Interviewer: The target is the putative mRNA interferase YoeB from Bacteroidota.

Target sequence: MDIIYYDEALADIEFWKKSGNKTIQKKIQQLIIAILKDPYEGIGKPEPLKHDLSSLWSRRINREHRIIYQILNDALHIHSLRGHYK

Starting minibinder sequence: MEKKLTVYLIYRKGNQKFIFRLTLKFKSSKDNSEEDLIEEAFEILFDFIQKIKPEADEFIAKVKLEN

Co-folded model of the target and the binder:
């Protein structure tokens, strides 16, 4: 399955790399692997974004930050890797 | 057995669209994992983002993992 990172997610990768917070970086990588294995069950308390008509999902990185993602056309689309959903 | 990581960086500068492609091949060992490929992808993405972000209006990346 291919992984597509949108510009916000790419900016978040830059942010986390520059931050030097290796714990968060490793958590994000583990969450991505878990999503690839099963998009809808696993670590990070996966839940759909209900007020949104899209097929967007979230998983928790920690108390402050979440991954916002969706499965579309057999690809993993990552929209955000930092903060709350918008 | 070989593992393959392909990264596409797609970006726009004004009215022009650019595609940059990097492919890395890894020799398999019993300790290699998808974590190593995703971590390597993050290093590649970070390097490109730093170089391209100042001149790009929009950008997106596609990562292919082939085990």
């Amino acid at each position: 399955m291919d992984i597509i990172y949108y510009d916000e997610a790419l900016a978040d990768i830059e942010f986390w790399k520059k931050s030097g917070n290796k714990t968060i970086q490793k958590k994000i990588q583990q969450l991505i692997i878990a999503i690839l294995k099963d998009p809808y069950e696993g670590i990070g308390k996966p839940e759909p974004l209900k007020h949104d008509l899209s097929s967007l999902w979230s998983r928790r990185i920690n108390r402050e930050h979440r991954i916002i993602y969706q499965i579309l056309n057999d690809a993993l689309h990552i929209h955000s890797l930092r903060g709350h959903y918008k | 057995m070989e593992k393959k990581l392909t990264v596409y960086l797609i970006y726009r500068k004004g009215n022009q669209k650019f595609i940059f492609r990097l492919t890395l091949k890894f020799k398999s060992s019993k300790d290699n994992s998808e974590e190593d490929l995703i971590e390597e992808a993050f290093e590649i993405l970070f390097d490109f983002i730093q170089k391209i972000k100042p001149e790009a209006d929009e950008f997106i990346a596609k990562v292919k993992l082939e085990n």

All structures and binding effects here are computational predictions, with no experimental measurements behind them.

What happens with L45R, in the binder's first helix?

Designer: It is predicted to bind far worse, so the starting design remains our reference, the best so far. Binder L45 rests against target Y5, L10 and I13. With arginine, no reliable arrangement of the complex emerges, plausibly because a long, charged side chain suits that hydrophobic patch poorly.

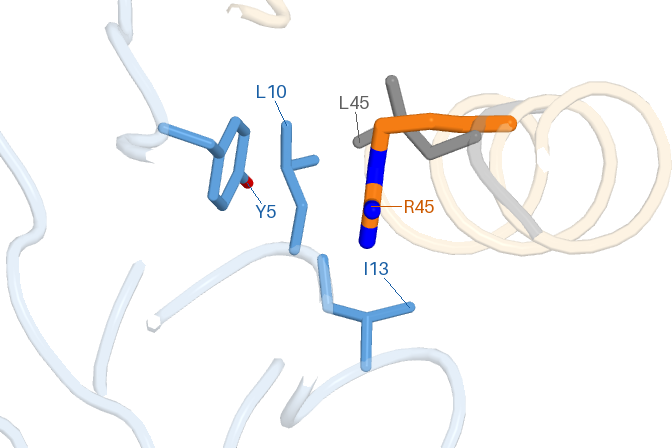
Binder L45R overlaid on the earlier pose, with the old side chain gray, the new one orange, and target Y5, L10 and I13 blue. Throughout, dashed lines are the polar contacts of just the one model drawn; the description keeps to bonds found in a majority of the models.

Interviewer: What about I38K/L45F, both in that helix?

Designer: The modelled interaction gets much weaker, and neither mutation is kept. Lysine retains isoleucine's contact with target I33 but loses Q29, while phenylalanine retains target Y5 but loses L10 and I13. The binder shifts, and its F42 leaves target Y5, I13 and I28 for I3 and I33. The added charge, the added bulk or both could be responsible.

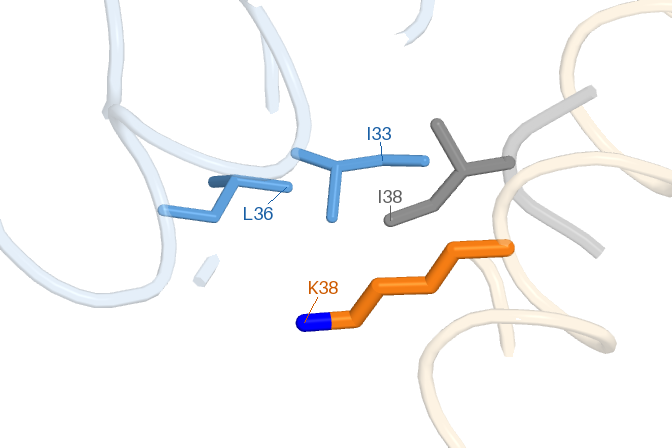
Binder I38K near target I33 and L36, with the old binder overlaid on the new pose.

Interviewer: And L65I, in the binder's third strand?

Designer: Predicted affinity increases, and this design becomes the reference. Leucine only grazes target I3 and L36, and isoleucine has no lasting target contact, so the effect may be indirect. Binder I38 now meets target I3, and binder Q50 and K53 add contacts with target E14, although binder F42 and L45 lose some. Beta-branched residues favor strands, which might help seat the binder.

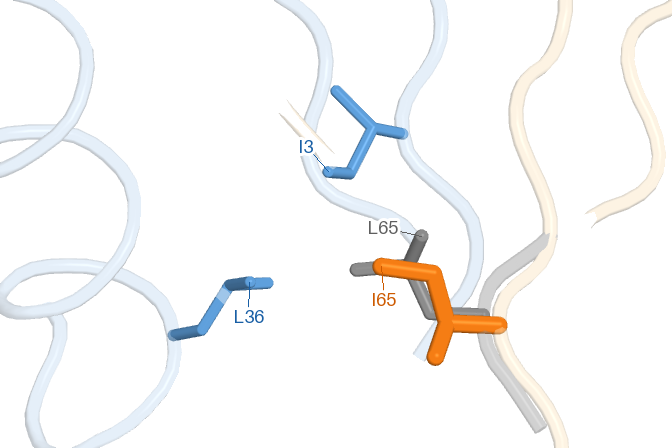
Binder L65I with target I3 and L36.

Interviewer: How does K64R, next door, fare?

Designer: It is predicted to bind worse, so the reference stands. Lysine lies against target D2, and arginine adds a salt bridge there. Elsewhere, the new contacts of binder I38, Q50 and K53 disappear while binder L45 returns to target Y5 and L10. That exchange may outweigh the salt bridge.

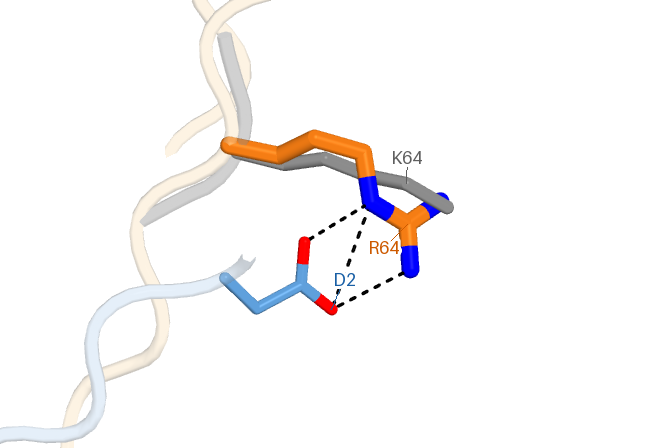
Binder K64R with target D2.

Interviewer: What does L9H do in the binder's first strand?

Designer: Predicted affinity decreases, and leucine stays. It only brushes target L10, and histidine makes no consistent target contact. Binder I38 also loses target I3 and I32, and binder Q50 its hydrogen bond to target E14. A more polar residue may disturb the binder's own packing and so move the helix.

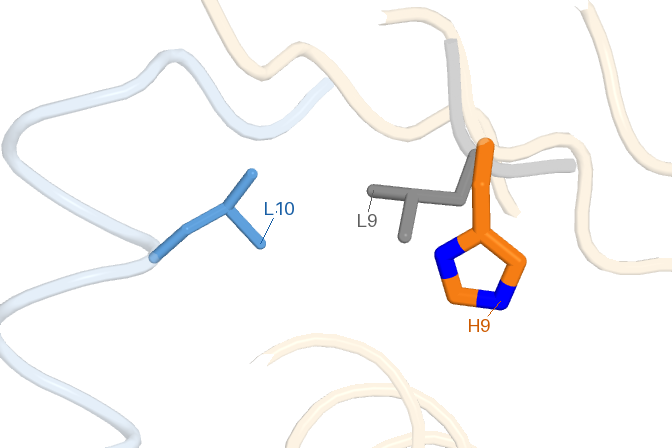
Binder L9H with target L10.

Interviewer: Suppose the helix and third strand change together, with E35I/A61D?

Designer: That design is predicted to bind far worse and is dropped; it cannot be placed on the target with confidence. In the reference, binder E35 only skims the target, whereas A61 forms a backbone hydrogen bond with target Y5 and nestles against Y5 and L10. Burying a charge there is a likely problem, though the pair doesn't isolate it.

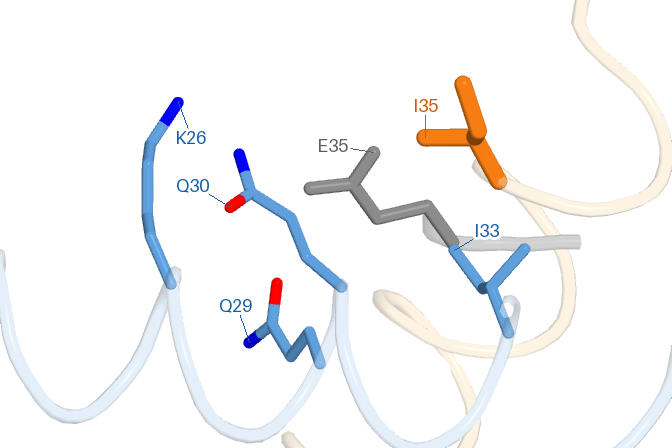
Binder E35I with target K26, Q29, Q30 and I33.

Interviewer: What about I38E alone, in the helix?

Designer: The modelled interaction gets much weaker, so isoleucine remains. It sits against target I3, I32 and I33, and glutamate trades that packing for a hydrogen bond to target Y5. Binder F42 also loses target I28 and I32. This nonpolar surface seems ill suited to charge, which would also fit the design containing I38K.

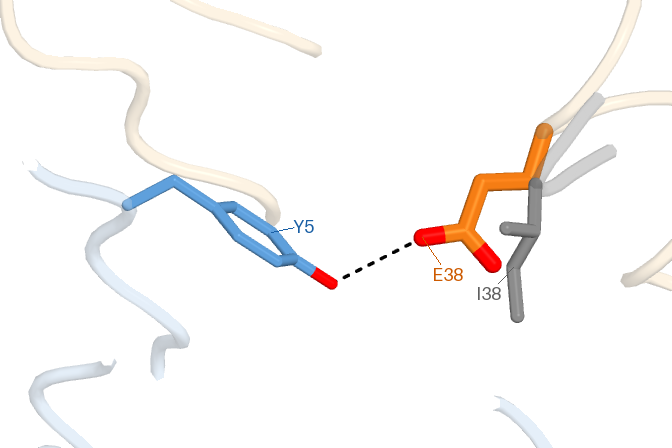
Binder I38E near target Y5, with the old binder overlaid on the new pose.

Interviewer: And F42W/K64R, in the helix and third strand?

Designer: This design is predicted to bind better, and both mutations join L65I in the reference. Binder F42 touches target Y5, I13, I28 and I32. The larger tryptophan keeps I13 and I28, gives up I32, reaches Q25, Q29 and L81, and hydrogen-bonds to Y5, as its ring NH allows. Binder R64 again forms a salt bridge with target D2. Since K64R alone lowers predicted affinity, tryptophan probably drives the gain, though whether arginine helps alongside it is unknown.

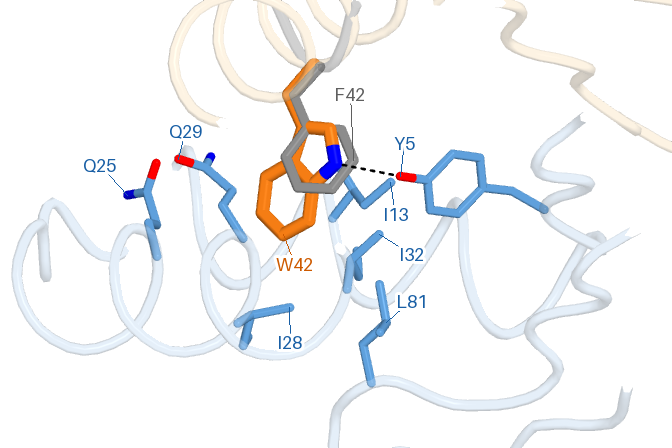
Binder F42W with target Y5, I13, Q25, I28, Q29, I32 and L81.

Interviewer: What comes of I60V, in the third strand?

Designer: Predicted affinity is about the same, and the reference holds. Isoleucine lightly touches target I4, Y5, Y6 and L10, while valine settles against Y6. Both suit a strand, and the extra carbon appears dispensable.

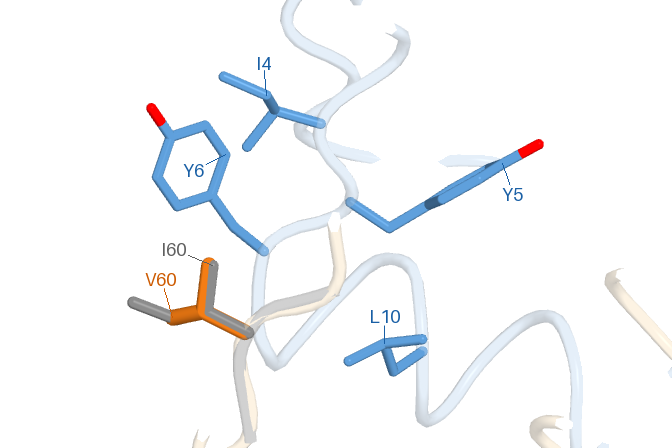
Binder I60V with target I4, Y5, Y6 and L10.

Interviewer: And K3T, in the binder's first strand?

Designer: The modelled interaction hardly changes, so the mutation isn't carried forward. Neither lysine nor threonine has a persistent contact with the target, which probably explains why losing the charge matters little.

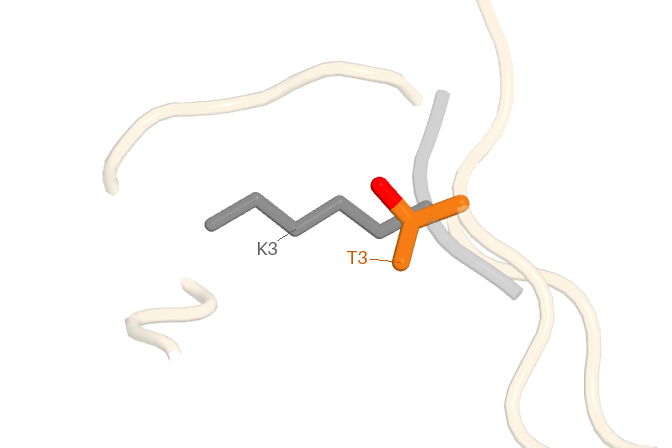
Binder K3T, with no target residue near enough to be drawn.

Interviewer: How about E43D, in the helix?

Designer: It is predicted to bind about equally well, and glutamate stays. Both side chains form a salt bridge with target K17, so this pairing seems to tolerate a shorter acid.

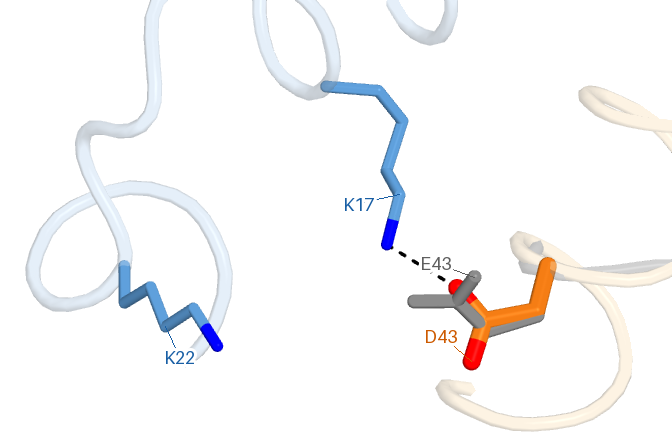
Binder E43D with target K17 and K22.

Interviewer: What happens with E34L/K62L, in the helix and third strand?

Designer: Predicted affinity stays roughly level, and neither is adopted. Binder E34 grazes target I33, whereas leucine rests on M1 and I33. Binder L62 still touches target D2 but loses lysine's salt bridge. Binder I65 gains a backbone hydrogen bond with target M1, while binder I38 and E39 lose some packing. The gains and losses may cancel.

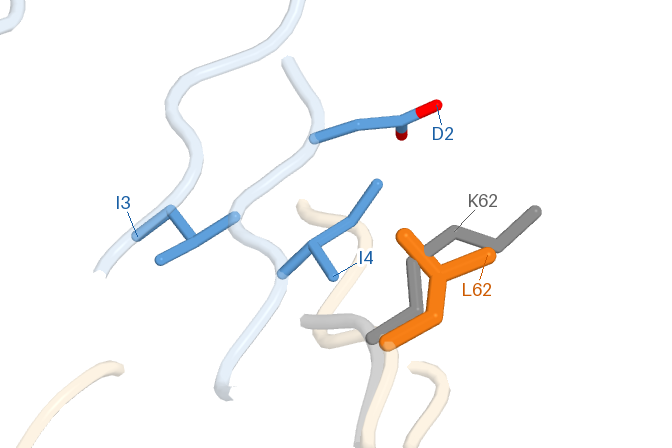
Binder K62L with target D2, I3 and I4.

Interviewer: What does A61V do in the third strand?

Designer: Predicted affinity decreases sharply, so alanine stays. Valine keeps the backbone hydrogen bond to target Y5 and the packing against Y5 and L10, and binder L45 even gains contacts. However, binder F59 loses its backbone hydrogen bond to target D7. Extra bulk may pry that end of the strand pairing apart, though the contacts only partly explain so large a drop.

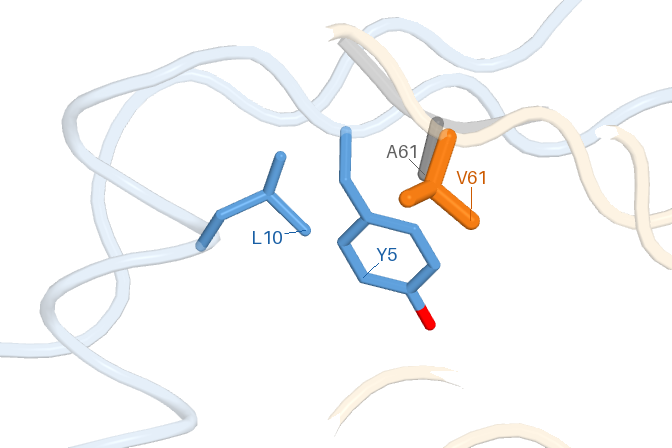
Binder A61V with target Y5 and L10.

Interviewer: And K62L by itself?

Designer: The modelled interaction is about as strong as before, leaving the reference in place. Leucine gives up the salt bridge to target D2 but lies against both D2 and I4. Nonpolar contact may compensate, or the bridge may contribute little.

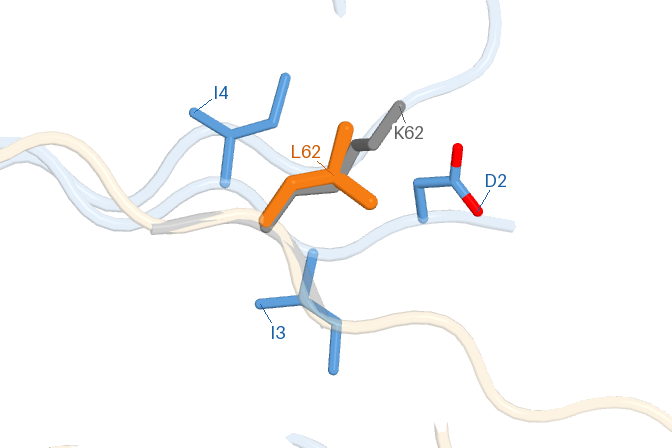
Binder K62L beside target D2, I3 and I4.

Interviewer: How does E39S fare, in the helix?

Designer: Predicted affinity barely moves, and serine isn't kept. Glutamate forms a salt bridge with target K26 and leans on Q29, while serine merely brushes Q29. Those contacts therefore seem to add little.

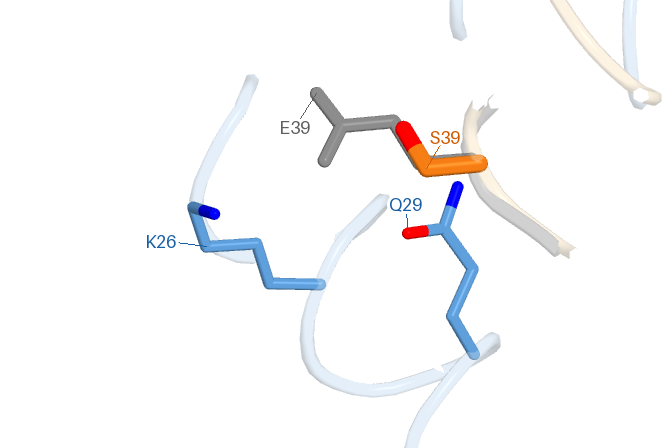
Binder E39S with target K26 and Q29.

Interviewer: What about I49V/A61S, in the helix and third strand?

Designer: The pair is predicted to bind worse and is set aside. Binder V49 meets target L10 more fully than isoleucine does. Serine keeps the backbone hydrogen bond to target Y5 and the contact with L10, but loses alanine's packing against Y5. The hydrogen bonds from binder Q50 to target E14 and binder F59 to target D7 vanish. The latter loss echoes A61V, suggesting little room at position 61, but either mutation could contribute.

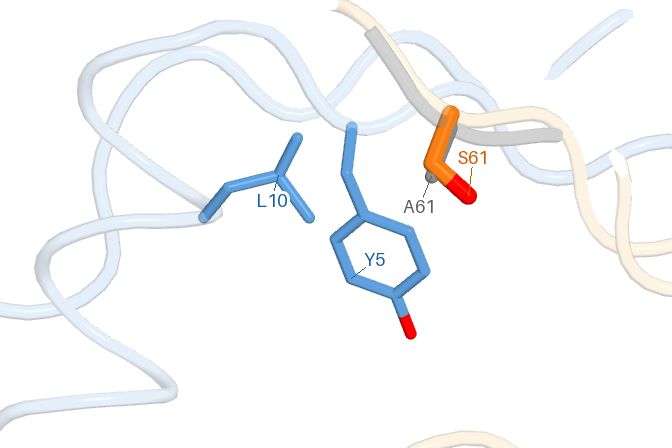
Binder A61S with target Y5 and L10.

Interviewer: And E39D, in the helix?

Designer: There is no clear change in predicted affinity, so glutamate remains. Aspartate switches the salt bridge from target K26 to K17 and adds a hydrogen bond to Q29, while binder W42 and E43 gain packing against target K17. Together with E39S, this suggests a tolerant position.

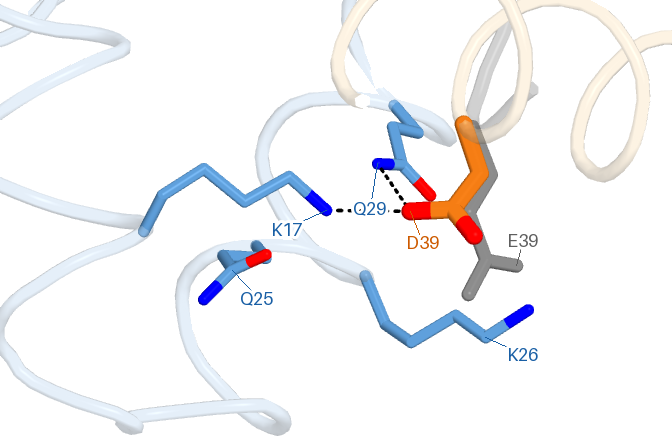
Binder E39D with target K17, Q25, K26 and Q29.

Interviewer: What comes of E34L/I49L, both in the helix?

Designer: The modelled interaction stays much the same, as does the reference. Binder L34 again reaches target M1 and I33, and L49 lies against target L10 and E14, where isoleucine only grazes L10. Binder I65 gains a backbone hydrogen bond with target M1, but binder W42 loses target Q25. Additional contacts need not raise predicted affinity.

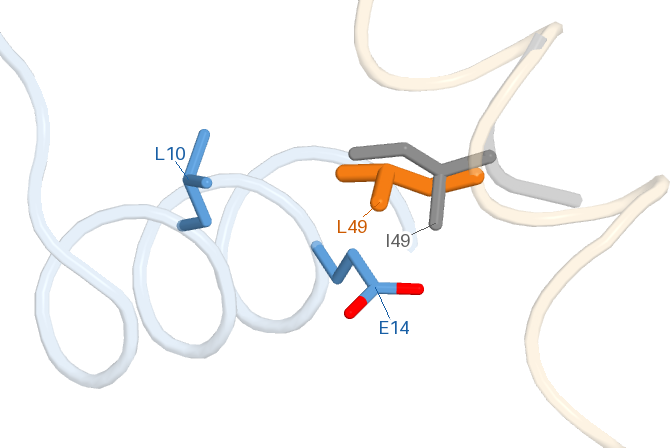
Binder I49L with target L10 and E14.

Interviewer: Which design is best overall?

Designer: The one carrying F42W/K64R/L65I. It is predicted to bind far better than the start, and its interface is modelled with confidence.

Final sequence: MEKKLTVYLIYRKGNQKFIFRLTLKFKSSKDNSEEDLIEEAWEILFDFIQKIKPEADEFIAKVRIEN

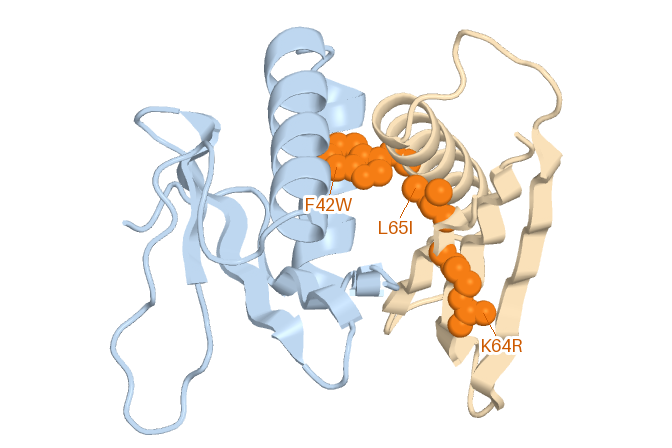
The whole final complex, with the target pale blue, the binder pale orange and side chains that differ from the start as orange spheres.

Interviewer: So what does this target want from a binder?

Designer: The predictions favor a strand paired with the target's own, through backbone hydrogen bonds from binder F59, A61 and V63 to target D7, Y5 and I3. Alanine is preferred at 61, where every design with something larger is predicted to bind worse. Isoleucine is favored over leucine at 65, and leucine over histidine at 9, probably through the binder's own structure.

On the helix, they favor hydrophobic isoleucine at 38 against target I3, I32 and I33, leucine at 45, and tryptophan at 42, which combines broad packing with a hydrogen bond to target Y5. Around these, binder F46 lies against target E14, K17 and K18, an acid at 43 pairs with target K17, and binder Q50 and K53 engage target E14. Binder positions 34, 39, 60 and 62 tolerate the substitutions tried.

The predictions argue against charge at binder positions 38 and 45, extra bulk at 61, and counting on a new salt bridge without checking what the rest of the interface gives up.